Editing a nanobody against a surface-adhesin protein E-like domain

The surface covered by this nanobody was a stretch of beta strands and neighbouring helix, rich in aliphatic and aromatic side chains and bordered by loops carrying charged ones. It belonged to a surface-adhesin protein E-like domain-containing protein from Ignavibacteria. All structures and outcomes described here were predictions, with no affinity measurements behind them.

Target sequence: MIQKNIYQFLFMFFLLAVLNNYNAQVHKENWVPIKSINQERIYVNTVNLEKNTGDDIYVWVMEEYSLPETMEGIDADIYKTKTYFLLNKRIKRYSILQIIFYDTKGNVLKSYNYTRNMENQNYKYSSPILEGSNIEAVLLLCVQHIKSK

Starting nanobody sequence: QVQLQESGGGLVQAGGSLRLSCAASGRTFSIKLMGWFRQAPGKEREFVAAVDWSGGITYYADSVKGRFTISRDNAKNTVFLQMNSLKPEDTAVYYCAGPGLGLDIAAPLLVSYWGKGTQVTVSS

Residues were numbered sequentially along each chain, without an antibody numbering scheme. In the starting model, most contacts came from the binder's third complementarity-determining region, CDR3. Its Leu103 sat in a hydrophobic pocket, its Ala106 and Ala107 lay against the target around Pro128 and Tyr94, and its Ser112 and Tyr113 followed the target loop from Thr70 to Glu72. Each trial made an edit to the template, meaning the best design so far, and was judged against it.

The first trial changed binder Leu103 to Tyr, an edit expected to reduce affinity. Leucine had nestled among target Ile42, Val61, Phe85 and Ile135. Tyrosine reached further, to target Met62 and Thr83, and formed hydrogen bonds with Thr81, but contacts elsewhere disappeared, including the salt bridge from binder Glu44 to target Arg116. Accommodating the larger, more polar ring probably disturbed the wider fit.

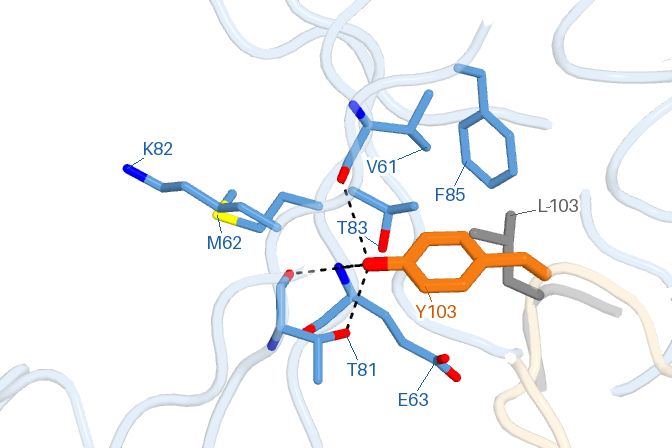
Binder Leu103 to Tyr, with the old side chain in gray, the new one in orange, and target residues including Val61, Thr81 and Phe85 in blue. Dashes in these pictures mark polar contacts in a single prediction; the text follows the consensus of the predictions, so the two can differ.

Changing Tyr113 to Phe, at the end of the binder's CDR3, was expected to reduce affinity. Phenylalanine still touched target Thr70 and Glu72, but the hydrogen bond to Thr70 and the packing against Met71 were gone. Since these side chains differ only by a hydroxyl, that group likely helped hold the ring against the loop.

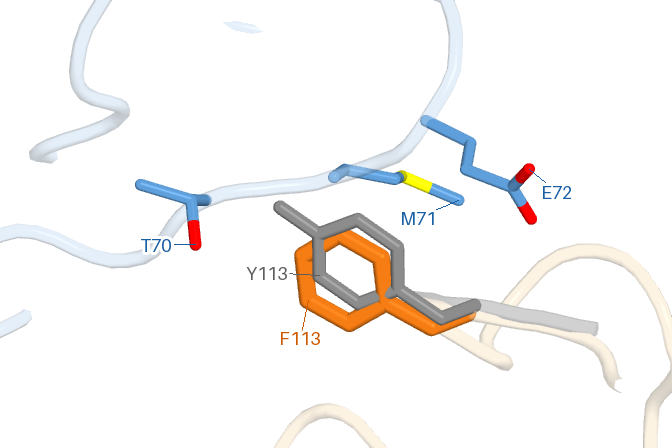
Binder Tyr113 to Phe, beside target Thr70, Met71 and Glu72.

The next edit, binder Ala107 to Pro, was expected to reduce affinity greatly. Both residues rested against target Tyr94 and Ile96, but only alanine made a backbone hydrogen bond to Tyr94. Proline has no amide hydrogen to donate and restricts the backbone, which could explain both this loss and that of the adjacent bond from binder Ala106 to target Ser127.

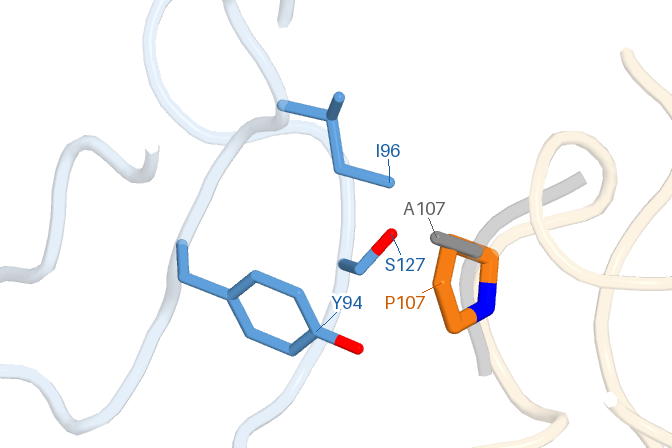
Binder Ala107 to Pro, with target Tyr94, Ile96 and Ser127.

In the fourth trial, binder Leu103 to Asp was expected to reduce affinity sharply. Leucine had occupied the hydrophobic pocket, whereas the edited nanobody could not be placed reliably on the target, leaving no new contacts to interpret. A plausible cause was the cost of stripping water from a carboxylate to bury it among nonpolar groups, close to the target's acidic Glu63.

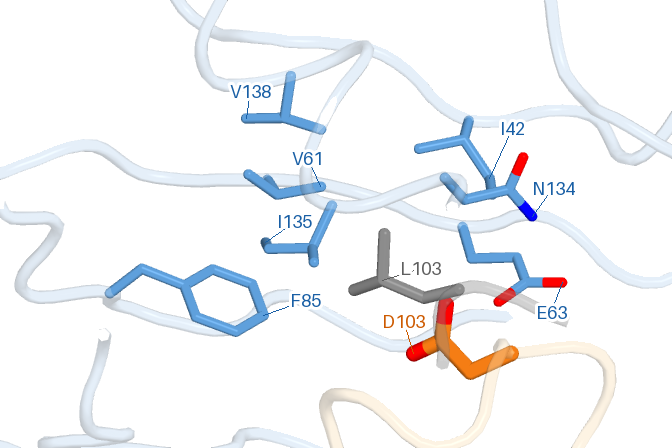
Binder Leu103 to Asp, with target residues including Val61, Glu63, Phe85 and Ile135.

Binder Ala106 to Pro came next and was expected to reduce affinity by a wide margin. Like alanine, proline made a backbone hydrogen bond to target Ser127 and lay against Pro128 and Leu130, so its own contacts did not explain the result. Elsewhere, binder Leu101 and Ser112 lost their packing against target Met71, and binder Leu103 lost that against target Ile135. The rigid ring may have distorted the rest of CDR3.

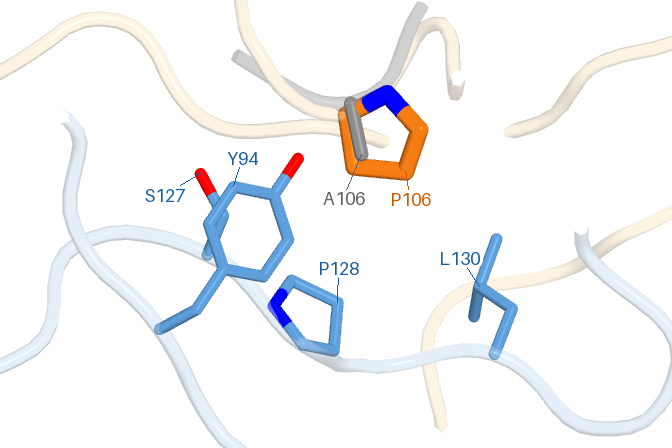
Binder Ala106 to Pro, near target Tyr94, Ser127, Pro128 and Leu130.

The sixth trial, binder Ser112 to Asn, was expected to reduce affinity substantially. Asparagine preserved serine's hydrogen bonds to the backbone of target Thr70 and Glu72 and added one to Glu69. However, neither it nor binder Tyr113 now packed against target Met71, and binder Trp114 lost its backbone bond to target Glu72. A small residue apparently allowed a close fit that was worth more than the added bond.

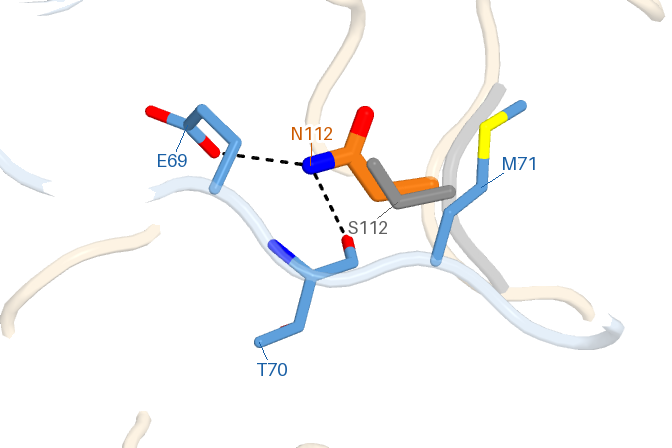
Binder Ser112 to Asn, alongside target Glu69, Thr70 and Met71.

In the binder's CDR1, Lys32 to Tyr was expected to reduce affinity greatly. Lysine had formed a salt bridge with target Glu69, which tyrosine only grazed. The nanobody also shifted on the target, and its Gly102 lost a backbone hydrogen bond to target Glu63. This suggested that a positive charge facing the acidic patch helped orient the binder.

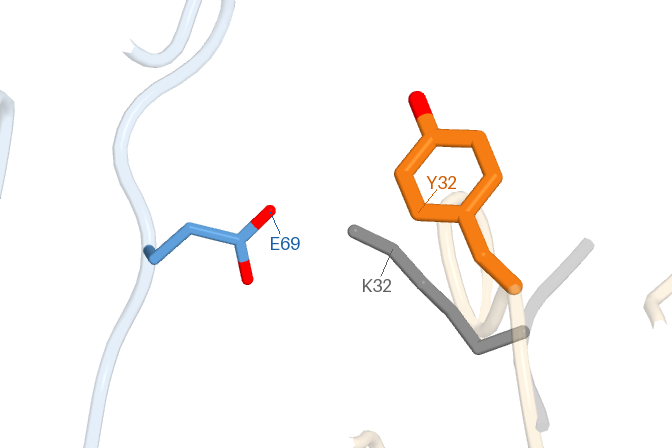
Binder Lys32 to Tyr, shown with target Glu69.

The eighth trial changed binder Ala107 to Gly and was expected to reduce affinity. The backbone hydrogen bond to target Tyr94 survived, but removing the methyl group removed the packing against Tyr94 and Ile96, and may have loosened the loop. Read alongside the proline trial, this implied that alanine offered both a useful backbone amide and a small nonpolar contact.

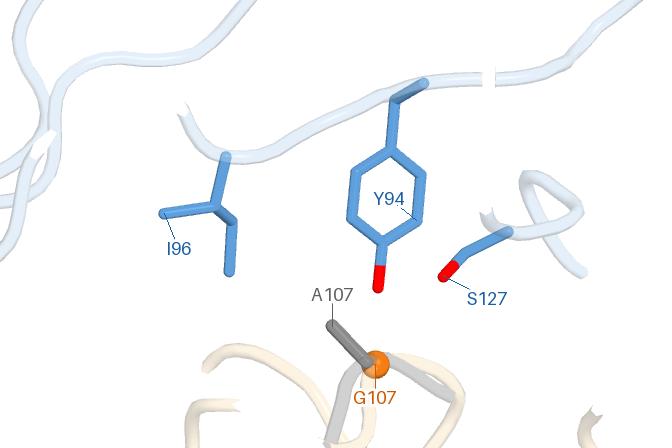
Binder Ala107 to Gly, beside target Tyr94, Ile96 and Ser127.

Further along the binder's CDR3, Leu109 to Glu was expected to enhance affinity. Glutamate kept leucine's contacts with target Ile96 and Tyr114 and added a salt bridge to Arg116. The binder's framework Glu44 gave up its own bridge to that arginine and settled against target Tyr123, while binder Trp114 lost its bond to target Glu72. Glutamate probably suited this site because its methylene groups could cover nonpolar surface while its tip reached a positive charge. This design became the template, carrying Glu109 forward.

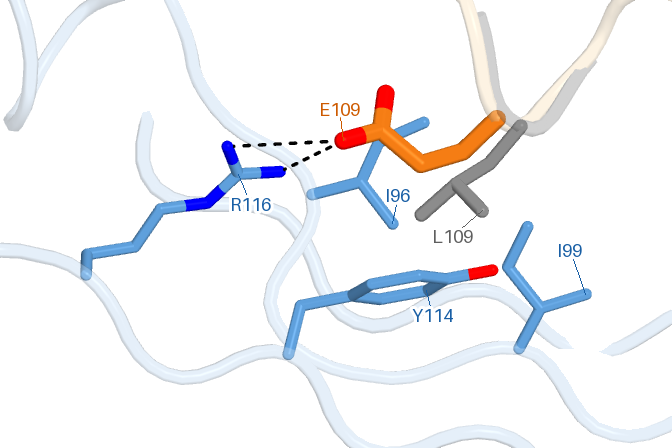
Binder Leu109 to Glu, with target Ile96, Ile99, Tyr114 and Arg116.

On the new template, binder Ala106 to Ser was expected to leave affinity about the same. Serine retained alanine's contacts and added hydrogen bonds to target Tyr94 and the backbone of Pro128. Meanwhile, binder Asp104 lost its bond to target Tyr94, so gains and losses may have cancelled. Alanine stayed in the template.

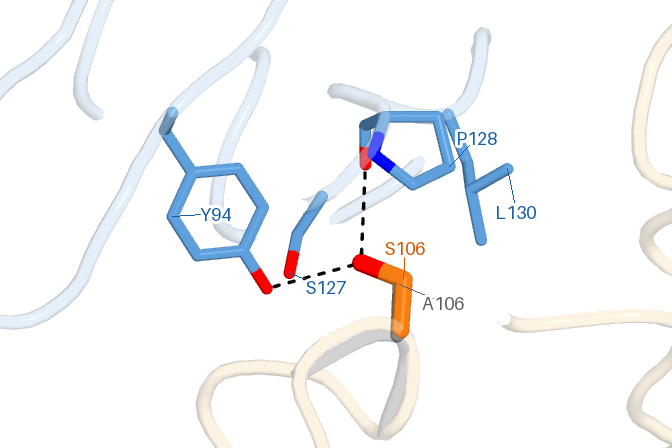
Binder Ala106 to Ser, near target Tyr94, Ser127, Pro128 and Leu130.

The eleventh trial, Gly100 to Val in the binder's CDR3, was expected to reduce affinity. Neither residue made lasting contact with the target. Binder Ile105 and Leu110 gained packing against target Leu130 and Ile99, respectively, while binder Phe47 parted from target Pro128. These changes gave no clear explanation, although a branched residue may have hindered a loop shape available to glycine.

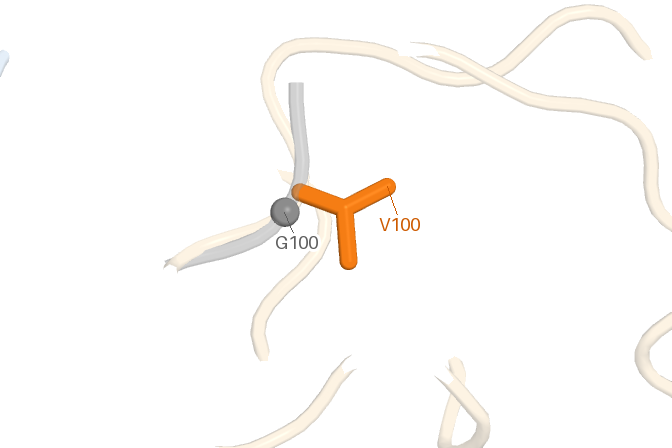
Binder Gly100 to Val, with no target residue near enough to be drawn.

With Asp52 to Asn, in the binder's CDR2, affinity was expected to remain essentially unchanged. Neither side chain engaged the target consistently in this comparison, which probably explained why removing the charge mattered little. The edit was not kept.

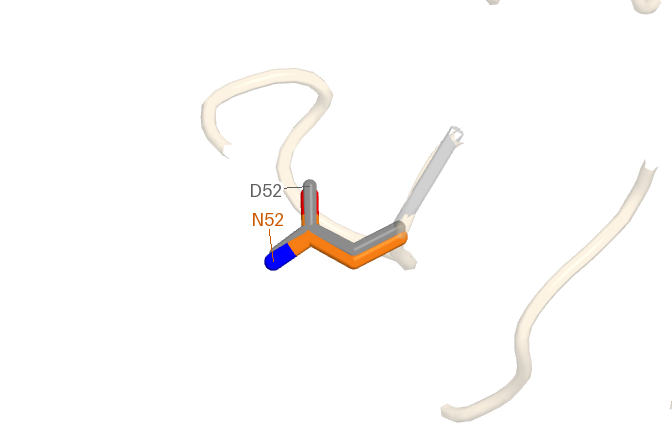
Binder Asp52 to Asn, with no target residue within drawing distance.

Changing Asp104 to Trp in the binder's CDR3 was expected to reduce affinity. Aspartate had made a hydrogen bond to target Tyr94 and touched Ile135. Tryptophan lost that bond and spread across target Ile42, Val61, Phe85, Asn134, Ile135 and Val138. Much of that surface was already served by binder Leu103, so the extra bulk may have added too little to repay the lost polar interaction.

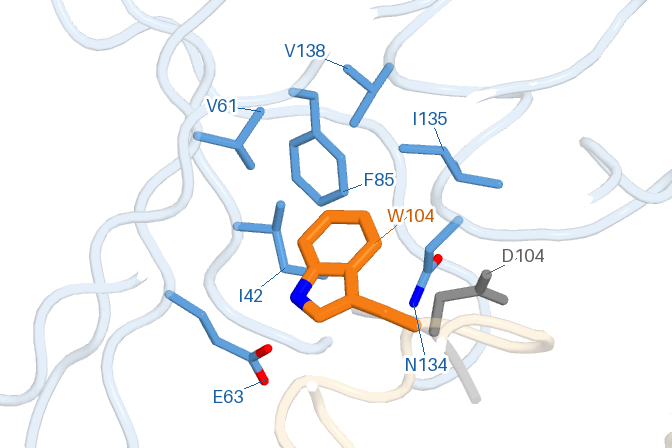
Binder Asp104 to Trp, with target residues including Ile42, Phe85, Ile135 and Val138.

The fourteenth trial changed Arg27 to Lys in the binder's CDR1, with no appreciable change in affinity expected. Arginine had made a hydrogen bond to target Thr70 in the template, whereas lysine found no regular partner. That bond therefore seemed to contribute little. The template retained arginine.

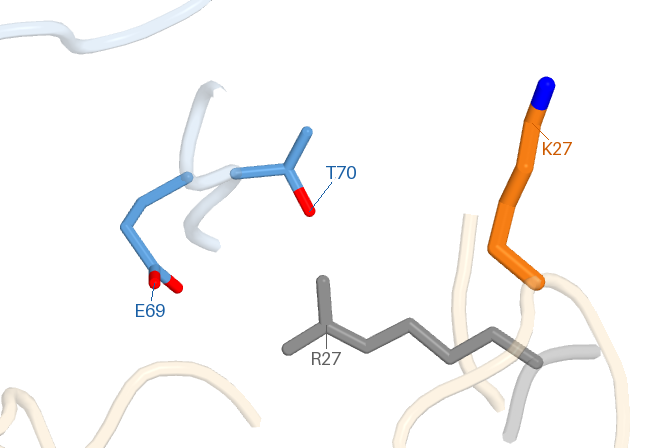
Binder Arg27 to Lys, shown with target Glu69 and Thr70.

Binder Ala106 to Met followed and was expected to reduce affinity. Methionine had the same partners as alanine, but the interface rearranged elsewhere. Binder Gly102 and Leu103 lost backbone hydrogen bonds to target Asn134 and Glu63, respectively, despite gains that included a salt bridge from binder Lys32 to Glu63. With serine tolerated and proline strongly disfavored, position 106 appeared to prefer a small residue with an ordinary backbone.

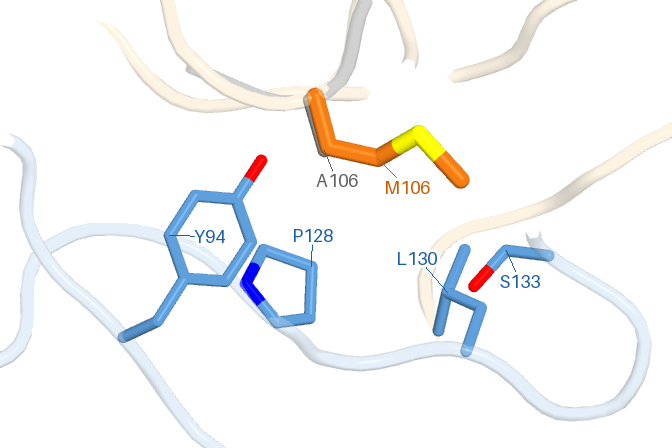
Binder Ala106 to Met, beside target Tyr94, Pro128, Leu130 and Ser133.

In the binder's CDR2, Tyr59 to Val was expected to reduce affinity. The template's tyrosine had covered target Leu130 and Ser133, but valine reached only Leu130. The broad ring probably suited this loop better, and a new contact between binder Leu101 and target Phe101 apparently did not compensate.

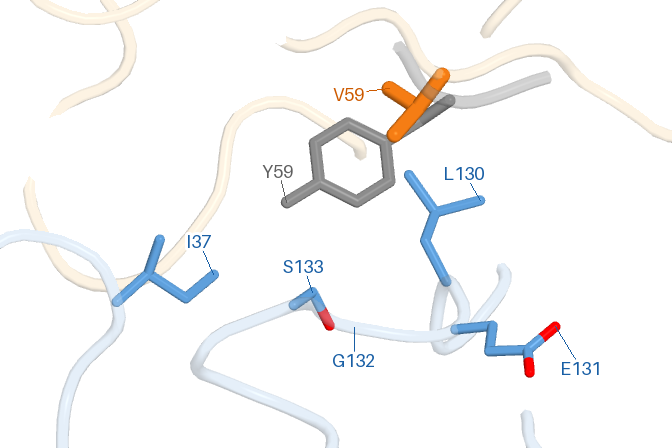
Binder Tyr59 to Val, with target Ile37 and the loop from Leu130 to Ser133.

The seventeenth trial changed binder Leu103 to Val, an edit expected to enhance affinity. Valine kept the packing against target Ile42, Val61, Phe85 and Ile135 and the backbone bond to Glu63, and also touched Asn134. Binder Gly102 switched its backbone bond from target Asn134 to Tyr65, and binder Lys32 gained a salt bridge to target Glu63, although binder Ala106 lost contact with target Leu130. Unlike tyrosine or aspartate, valine kept the position nonpolar, and its shorter reach may have let the loop seat more favorably. The edit was kept.

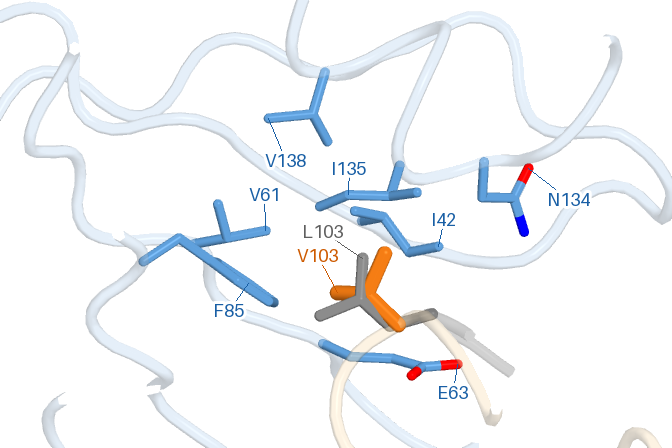
Binder Leu103 to Val, among target residues including Ile42, Val61, Phe85, Asn134 and Ile135.

The best design overall combined Leu109 to Glu with Leu103 to Val. Its interface was modelled with confidence, and the edits together were expected to enhance affinity over the starting nanobody.

Final nanobody sequence: QVQLQESGGGLVQAGGSLRLSCAASGRTFSIKLMGWFRQAPGKEREFVAAVDWSGGITYYADSVKGRFTISRDNAKNTVFLQMNSLKPEDTAVYYCAGPGLGVDIAAPELVSYWGKGTQVTVSS

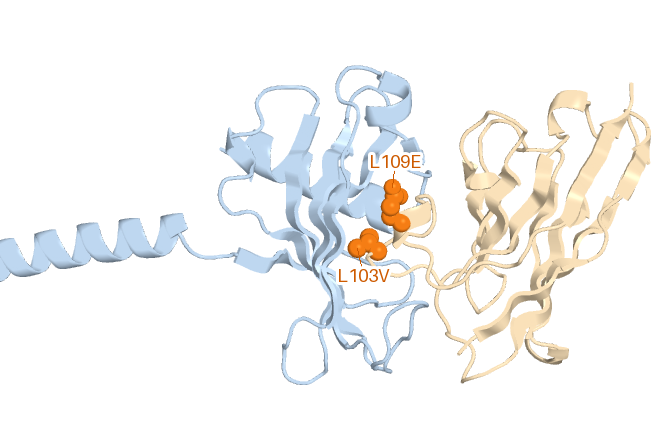
The final complex, with the target in pale blue, the binder in pale orange, and the side chains of binder Val103 and Glu109 as orange spheres.

Taken together, the predictions favored a binder whose CDR3 carried the interface with closely fitting side chains. They favored a compact hydrophobic residue at binder position 103, where valine fared best in the pocket lined by target Ile42, Val61, Phe85 and Ile135, and a glutamate at 109 to pair with target Arg116. Near target Tyr94, the preferred binder residues were aspartate at 104, alanine or serine at 106, and alanine at 107. Along the target loop from Thr70 to Glu72, they were the small Ser112 and the hydroxyl-bearing Tyr113. Outside CDR3, the models favored a positive charge at binder position 32, facing target Glu63 and Glu69, and a tyrosine ring at 59, over target Leu130 and Ser133.

The predictions weighed most heavily against aspartate at binder position 103, proline at 106 or 107, asparagine at 112 and tyrosine at 32. They also discouraged added bulk at 100, 103 and 104 and a long side chain at 106, even where the larger residue brought new contacts.